Interviewer: A glycine sits in a helix of the target, a bacterial HEPN domain-containing protein, and leaves its backbone open to a partner amid several arginines. We begin with that protein and an 86-residue minibinder.

Target: MPRPVRTKPVSGPRVRAYAAKAQEYADAATDELDAGRFIAATSLSIHAGINAADAVCGARLGQRAAGEDHDQVLALLREAGPDGVKVERELRRLLPLKTTTEYEPDDVAVGVARKAVERATRCVTVARAVAATVS

Starting binder: SGRELLNFMDAVLVLAVRLGMSREDFRRLAEDLAALAEGDPRLLRAARQQVDSVEQDYDDPEDASTSPVSPEDIEIAREFLKRYLQ

Computed backbone of the complex, before any changes:
């Protein structure tokens, strides 16, 4: 049986803060992609996706995953309705890049970085839309 | 250069998906393109990683219609694909 997801409560103002943080990472990721710094672009995209997930889970469930196990974030997203499913689909593709990007010195191909930024941007679009609905 | 090859491959593969190439034909094209990196193990590894990343579009078809690629790169890729498919 999978372990239960440990969570922490998330207030409306914190939802908006997570969405803003996700946007900052995505903007930086776009800048790095344009500059040809593909490792940085990919890493920043992953962080954007993670913060977008916390915003969506906060908005839809009032809580976020508390652990460092990224499978817990994905599981919680699947419980956060259609917006959570959208972000889970993108983040599921972003998270595997974290191990390679952080632990391998190899360069990141332009197509990998481009896709990561695209996914992060879609995550942030959802997170911002969801955050706008929270009082 | 290696970066130029990877940029070219990205544009060709993205365009192939947008034009509706089958997954099987995509894989054959990707292998032909990756063969250009033979003799450079790091470049070949990067090329294969890039192929895997673009191939994800077959799992998420909406991604193919929204992927940005520069107009200049697209034009070069279009000319290549015309010749490749003949």
């Amino acid at each position: 049986m999978p372990r239960p997801v440990r969570t922490k409560p998330v207030s409306g103002p914190r939802v908006r803060a997570y969405a803003a943080k996700a946007q900052e990472y995505a903007d930086a990721a776009t800048d790095e992609l344009d500059a040809g710094r593909f490792i940085a672009a990919t890493s920043l995209s992953i962080h954007a996706g993670i913060n977008a997930a916390d915003a969506v889970c906060g908005a839809r469930l009032g809580q976020r995953a508390a652990g460092e196990d990224h499978d817990q974030v994905l599981a919680l997203l699947r419980e956060a309705g259609p917006d959570g499913v959208k972000v889970e689909r993108e983040l599921r593709r972003l998270l595997p890049l974290k191990t390679t990007t952080e632990y391998e010195p190899d360069d990141v191909a332009v197509g990998v970085a481009r896709k990561a930024v695209e996914r992060a941007t879609r995550c942030v679009t959802v997170a911002r839309a969801v955050a706008a609905t929270v009082s | 250069s290696g970066r130029e090859l990877l940029n070219f491959m990205d544009a060709v593969l993205v365009l192939a998906v947008r034009l509706g190439m089958s997954r099987e034909d995509f894989r054959r094209l990707a292998e032909d393109l990756a063969a250009l990196a033979e003799g450079d193990p790091r470049l070949l590894r990067a090329a294969r990683q890039q192929v895997d990343s673009v191939e994800q579009d077959y799992d998420d078809p909406e991604d193919a219609s929204t992927s940005p690629v520069s107009p200049e790169d697209i034009e070069i890729a279009r000319e290549f694909l015309k010749r490749y498919l003949q």

How do they meet?

Designer: The binder's first and third helices lie against target Ala109, Gly111 and Val112, while its acidic residues face the arginines. These structures and all binding outcomes are model predictions, and experiments might disagree. Each mutant builds on the best design so far and replaces it only by doing better.

Interviewer: If D10N/D63R were made, would binding suffer?

Designer: Yes, it is predicted to suffer badly. In the binder's first helix, Asn10 loses the aspartate's salt bridge to target Arg114. In its loop, Arg63 pairs with target Glu90, but gives up bridges to Arg89 and Arg122 and puts positive charge beside the latter. Both mutations remove acids from a basic surface, a plausible cause.

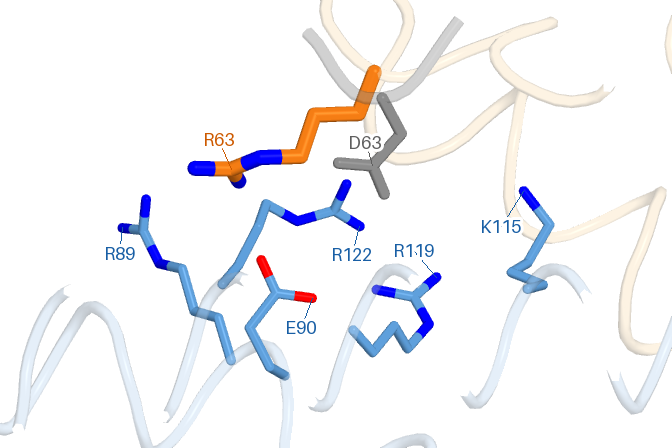
D63R near target Arg89, Glu90 and Arg122, with the old side chain gray, the new one orange and target residues blue. Dashes in these pictures mark polar contacts in a single prediction; the text goes by what most predictions agree on, which may be fewer bonds.

Interviewer: What happens when the binder carries Q56E/D59E?

Designer: Predicted binding deteriorates. On the third helix, Glu56 forms salt bridges with target Arg93 and Arg119, replacing the glutamine's hydrogen bond to Arg119, and Glu59 still pairs with Arg93. Those contacts look favorable and don't explain the decline.

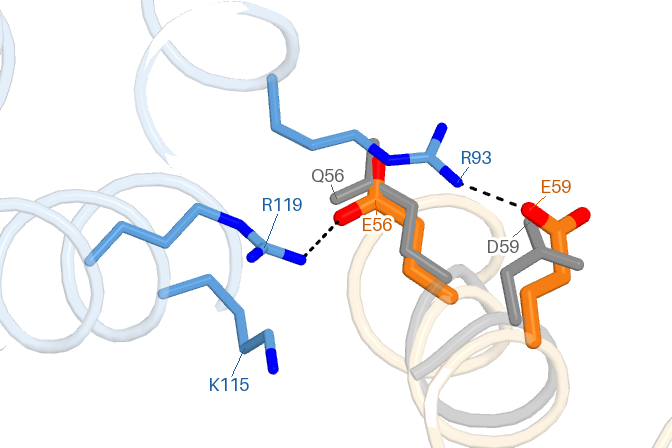
Q56E/D59E with target Arg93 and Arg119.

Interviewer: Were it to carry D10L/Q50L, how would it fare?

Designer: Far worse in the model, which cannot place it reliably. Binder Asp10 paired with target Arg114, and Gln50, on the third helix, hydrogen-bonded to the Gly111 backbone. Leucine can do neither job.

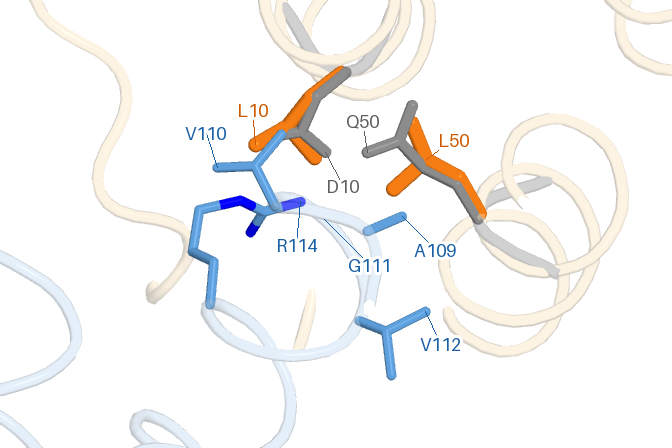
D10L/Q50L laid onto the earlier design's pose, beside target Ala109, Gly111 and Arg114.

Interviewer: Would V14L/Q49V lose its grip?

Designer: No, its predicted grip tightens, so both mutations are kept. Binder Val49 rests on target Val112 as the glutamine did, while Leu14, in the first helix, has no lasting contact. Binder Arg42 now lies against target Pro105 and Asp106, but Asp10 and Gln50 slip off Gly111. The source of the gain is unclear.

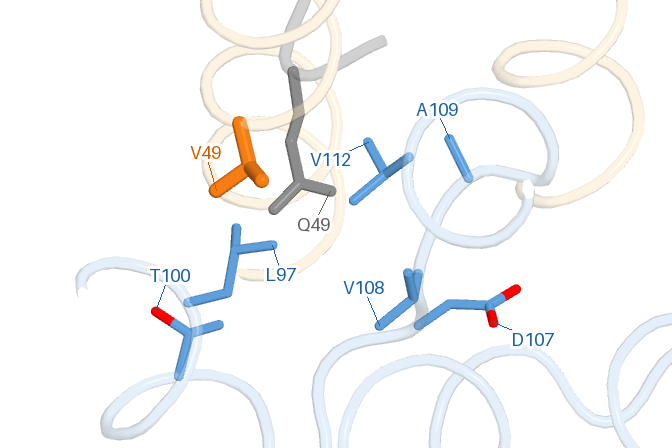
Q49V near target Leu97, Ala109 and Val112.

Interviewer: Would R42Y/E62R hurt binding?

Designer: Yes, the prediction is weaker. Binder Tyr42, on the third helix, only grazes target Asp106, where arginine lay against it and Pro105. In the loop, Glu62 had no stable partner, but Arg62 meets target Arg89, where like charges may repel. Binder Asp60 also loses a bridge to target Arg93.

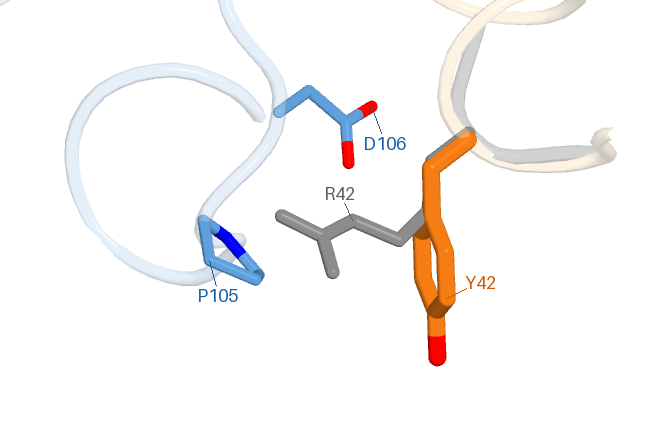
R42Y beside target Pro105 and Asp106.

Interviewer: What does D10K/L81R do?

Designer: Predicted binding falls sharply, with no dependable arrangement of the complex. Binder Asp10 only brushes the target in the best design so far, but lysine there would bring positive charge near target Arg114. Leu81, in the fourth helix, had no regular target contact, so arginine there might instead disturb the binder's fold.

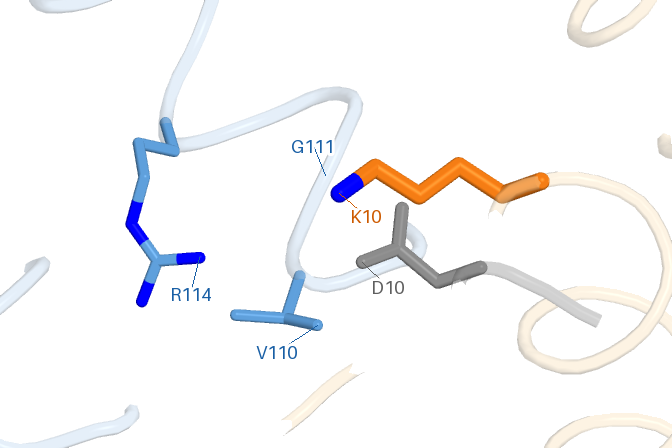
D10K near target Val110, Gly111 and Arg114.

Interviewer: How would L6F/L14E compare with the best design so far?

Designer: Likely worse. On the binder's first helix, Phe6 covers target Ala109 as leucine did, and Glu14 adds a salt bridge to target Arg114. No lost contact accounts for this, and a new charge pair evidently guarantees nothing.

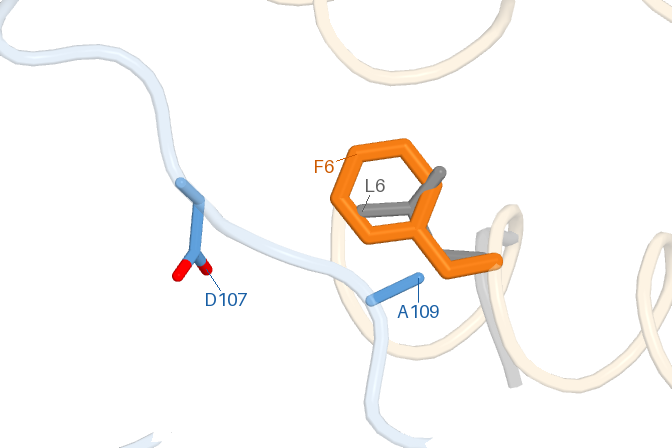
L6F beside target Asp107 and Ala109.

Interviewer: Would Q56Y/D63S loosen the binder's hold?

Designer: Yes, greatly, in the prediction. Binder Tyr56 still leans on target Arg93 but lacks the hydrogen bond to Arg119. Ser63 is uncharged and forfeits the aspartate's current bridges to target Arg119 and Arg122. Binder Asp59 and Asp60 also release Arg93, so the polar network seems to unravel.

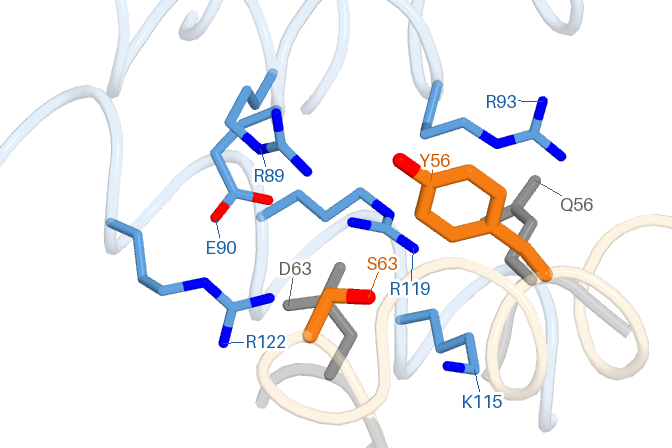
Q56Y/D63S among target Arg93, Arg119 and Arg122.

Interviewer: Would binding suffer with R45H/D59Y?

Designer: Yes, severely, and the model finds no convincing way to seat it. On the third helix, Arg45 paired with target Asp106, and Asp59 with target Arg93. Histidine is shorter than arginine and mostly neutral, and tyrosine is uncharged, so both pairings probably go.

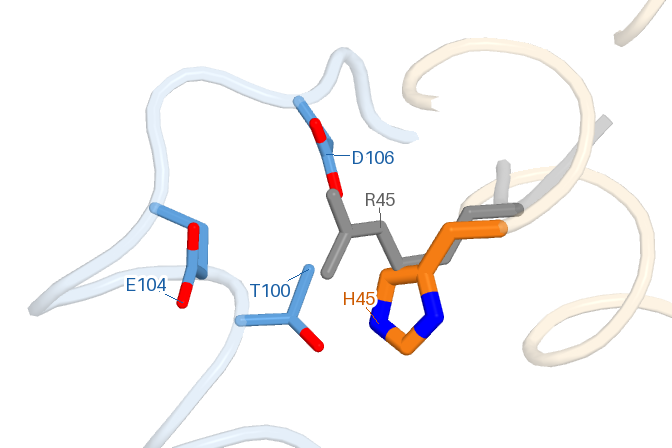
R45H near target Thr100, Glu104 and Asp106.

Interviewer: What happens with R3Y/Q50N?

Designer: Computed binding drops steeply. Near the binder's N-terminus, Tyr3 keeps contact with target Phe38 but cannot reproduce arginine's salt bridge to Asp107. The shorter Asn50 still meets target Ala109 and adds Val112. The lost charge pair is a suspect, though the two mutations can't be separated.

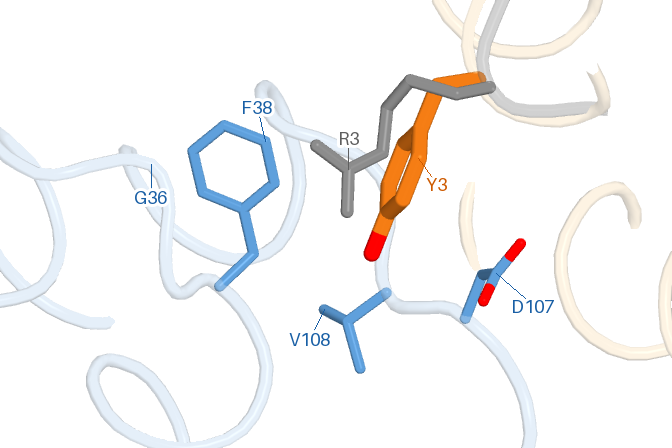
R3Y beside target Phe38 and Asp107.

Interviewer: How would R42Y/Q56I fare?

Designer: Far worse, with no trustworthy predicted pose. Binder Tyr42 again displaces the arginine lying against target Pro105 and Asp106, and isoleucine cannot make Gln56's hydrogen bond to target Arg119. Its branched side chain may also suit this charged patch poorly.

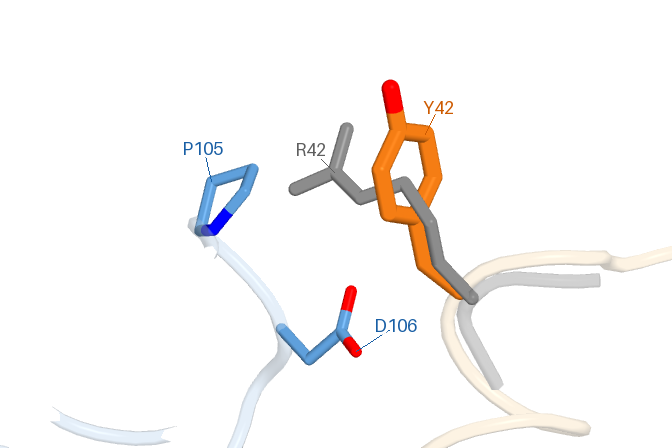
R42Y with target Pro105 and Asp106.

Interviewer: Would L14A/Q56M lose grip?

Designer: Yes, its modelled grip loosens a great deal. Binder position 14 stays clear of the target with either residue. Met56 preserves packing against target Arg93 but not the bond to Arg119, suggesting that a flexible chain needs a polar tip here. Binder Val49 also leaves target Val112, and Asp59 leaves Arg93.

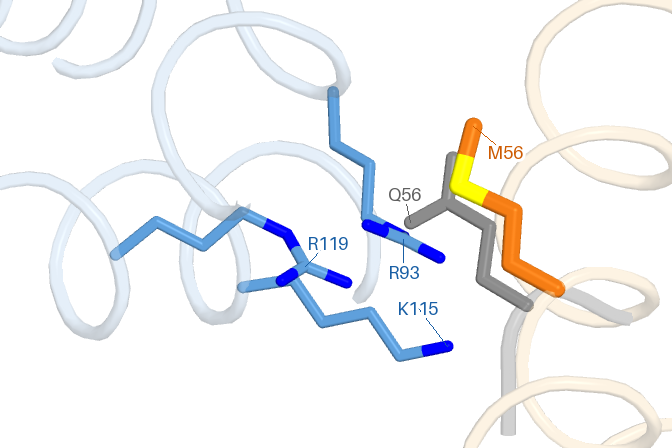
Q56M near target Arg93 and Arg119.

Interviewer: If L6Y/R42L were made, would binding suffer?

Designer: Yes, the predicted loss is large. Binder Tyr6 touches target Asp107 as well as Ala109, while Leu42 leaves Pro105 and scarcely reaches Asp106. Both aromatics tried at position 6 come in weaker mutants, as does every replacement of Arg42, but none is tested alone.

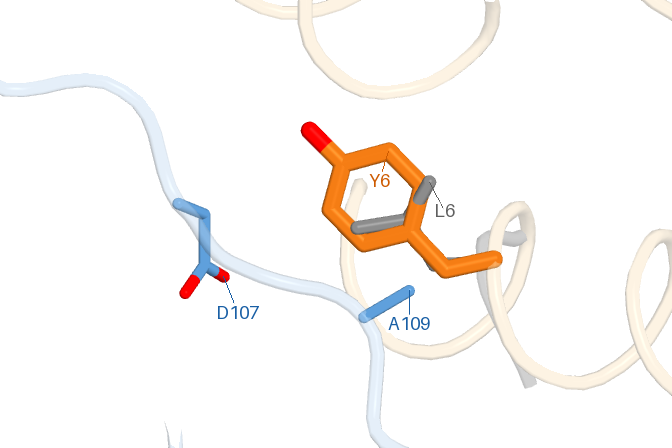
L6Y next to target Asp107 and Ala109.

Interviewer: What becomes of binding with D57N/D60E?

Designer: It probably deteriorates. On the third helix, neutral Asn57 loses the aspartate's salt bridge to target Lys115. In the loop, the longer Glu60 keeps target Arg93 and exchanges Arg89 for Arg119. Since Glu60 stays paired, the missing charge at 57 seems the likelier cause.

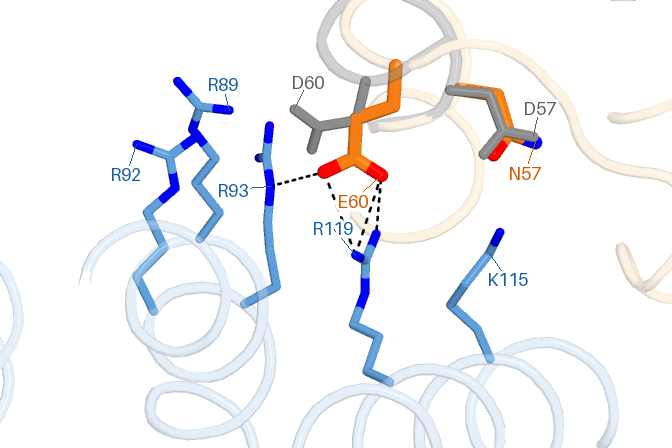
D57N/D60E among target Arg89, Arg93, Lys115 and Arg119.

Interviewer: Were the binder to carry V49P/S53V, how would it do?

Designer: Likely better, and both mutations carry forward. Pro49 hardly meets target Val112, and proline usually strains a helix. But a turn further on, Val53 packs against target Val112 and Lys115, where serine touched Val112 and made a backbone hydrogen bond to Lys115. That nonpolar fit may explain the gain. Binder Asn7 and Asp10 also settle onto target Val110, while Arg42 lets go of the target.

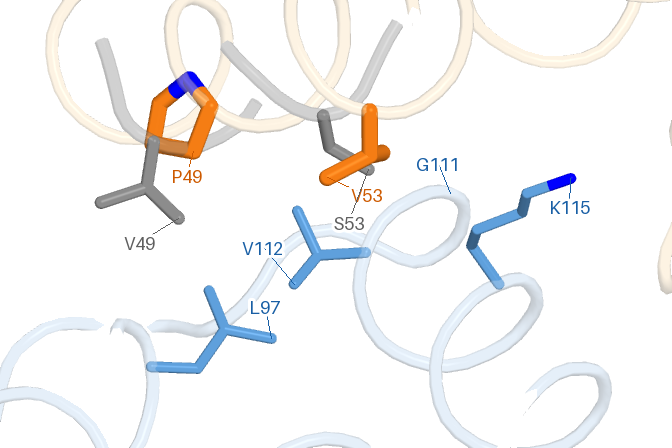
V49P/S53V near target Val112 and Lys115.

Interviewer: Would Q50T/Q56E weaken its grip?

Designer: Yes, drastically in the model, which leaves its position uncertain. Binder Gln50 is again hydrogen-bonded to the target's Gly111 backbone in the best design so far, and threonine is probably too short for that. Glu56 alters the contact with target Arg119 and has appeared in a weaker mutant before.

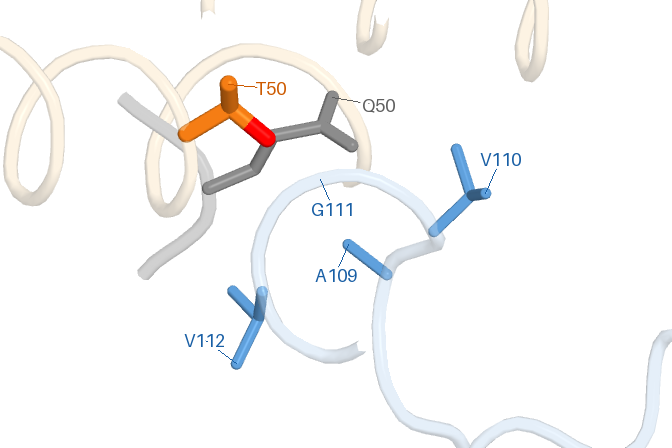
Q50T beside target Ala109, Gly111 and Val112.

Interviewer: Would Q50T/D63Y harm binding?

Designer: Yes, heavily, by prediction. Binder Thr50 loses the Gly111 bond and only skims target Ala109 and Val112. Tyr63 lies against target Arg89 without the aspartate's salt bridge. The first helix loosens too, with binder Arg3, Leu6 and Asn7 all losing contacts.

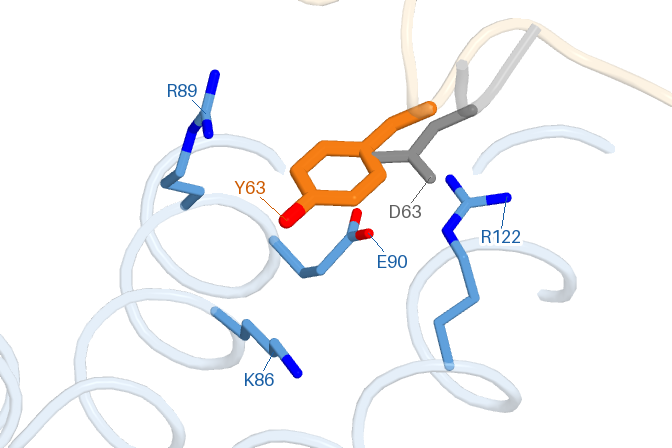
D63Y near target Arg89, Glu90 and Arg122.

Interviewer: What happens with P49Q/P68R?

Designer: Predicted binding improves, so both are kept. Binder Gln49 restores the starting residue and its contact with target Val112, and should suit the helix better than proline. In the loop, Arg68 packs against target Arg114, which proline only brushed. Arginines can stack despite their charge, though either mutation could be responsible. Binder Ser65 loses its hydrogen bonds to the target along the way.

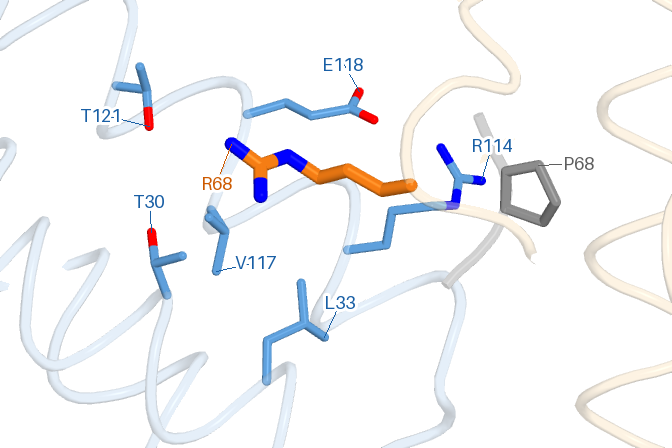
P68R near target Arg114, Val117 and Glu118.

Interviewer: How would D10W/D59N fare?

Designer: Far worse, the model says. Binder Trp10 touches target Gly111 but loses Val110 and the salt bridge to Arg114, and Asn59 gives up its bridge to Arg93. Binder Gln50 also comes off Gly111, perhaps because the bulky ring shifts the fit.

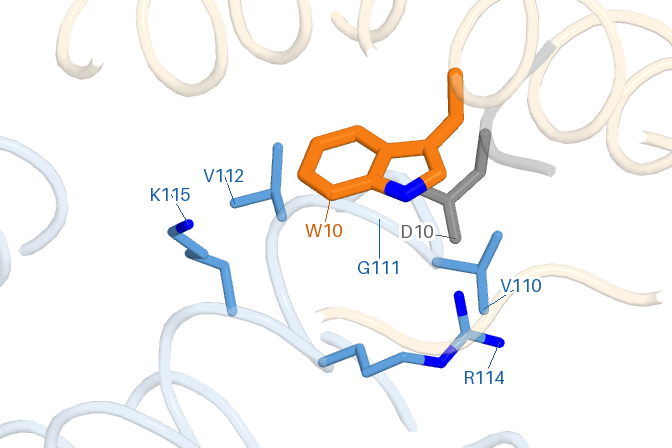
D10W beside target Val110, Gly111 and Arg114.

Interviewer: Which design comes out best overall?

Designer: The one carrying V14L/S53V/P68R, with position 49 back to glutamine. It is predicted to bind far better than the start, with a confidently modelled interface in which Leu14 now rests against target Arg114.

Final binder: SGRELLNFMDAVLLLAVRLGMSREDFRRLAEDLAALAEGDPRLLRAARQQVDVVEQDYDDPEDASTSRVSPEDIEIAREFLKRYLQ

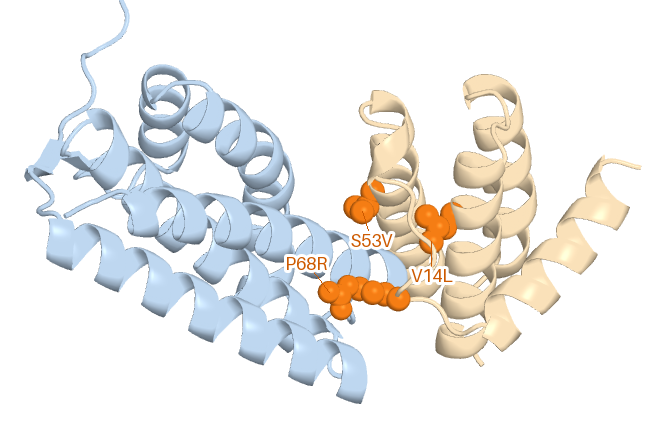
The final complex, with the target pale blue, the binder pale orange and side chains that differ from the start as orange spheres.

Interviewer: So what does this target want from a binder?

Designer: The predictions favor a close fit over target Ala109 through Val112, from binder Leu6, Asn7, Gln49 and a compact, nonpolar Val53, with Gln50 long and polar enough to bond to the Gly111 backbone.

Around that, they favor matched charges. Binder Asp10, Asp57, Asp59 and Asp63 face target Arg114, Lys115, Arg93 and Arg122, respectively, while binder Arg3 and Arg45 meet target Asp107 and Asp106. Neutral Gln56 hydrogen-bonds to target Arg119, and Leu14 and Arg68 pack against Arg114.

Mutations always come in pairs here, so each preference is an inference. Still, the predictions argue against removing those charges, replacing Gln50 or Gln56, putting aromatics at position 6, or adding acids simply because a target arginine is within reach.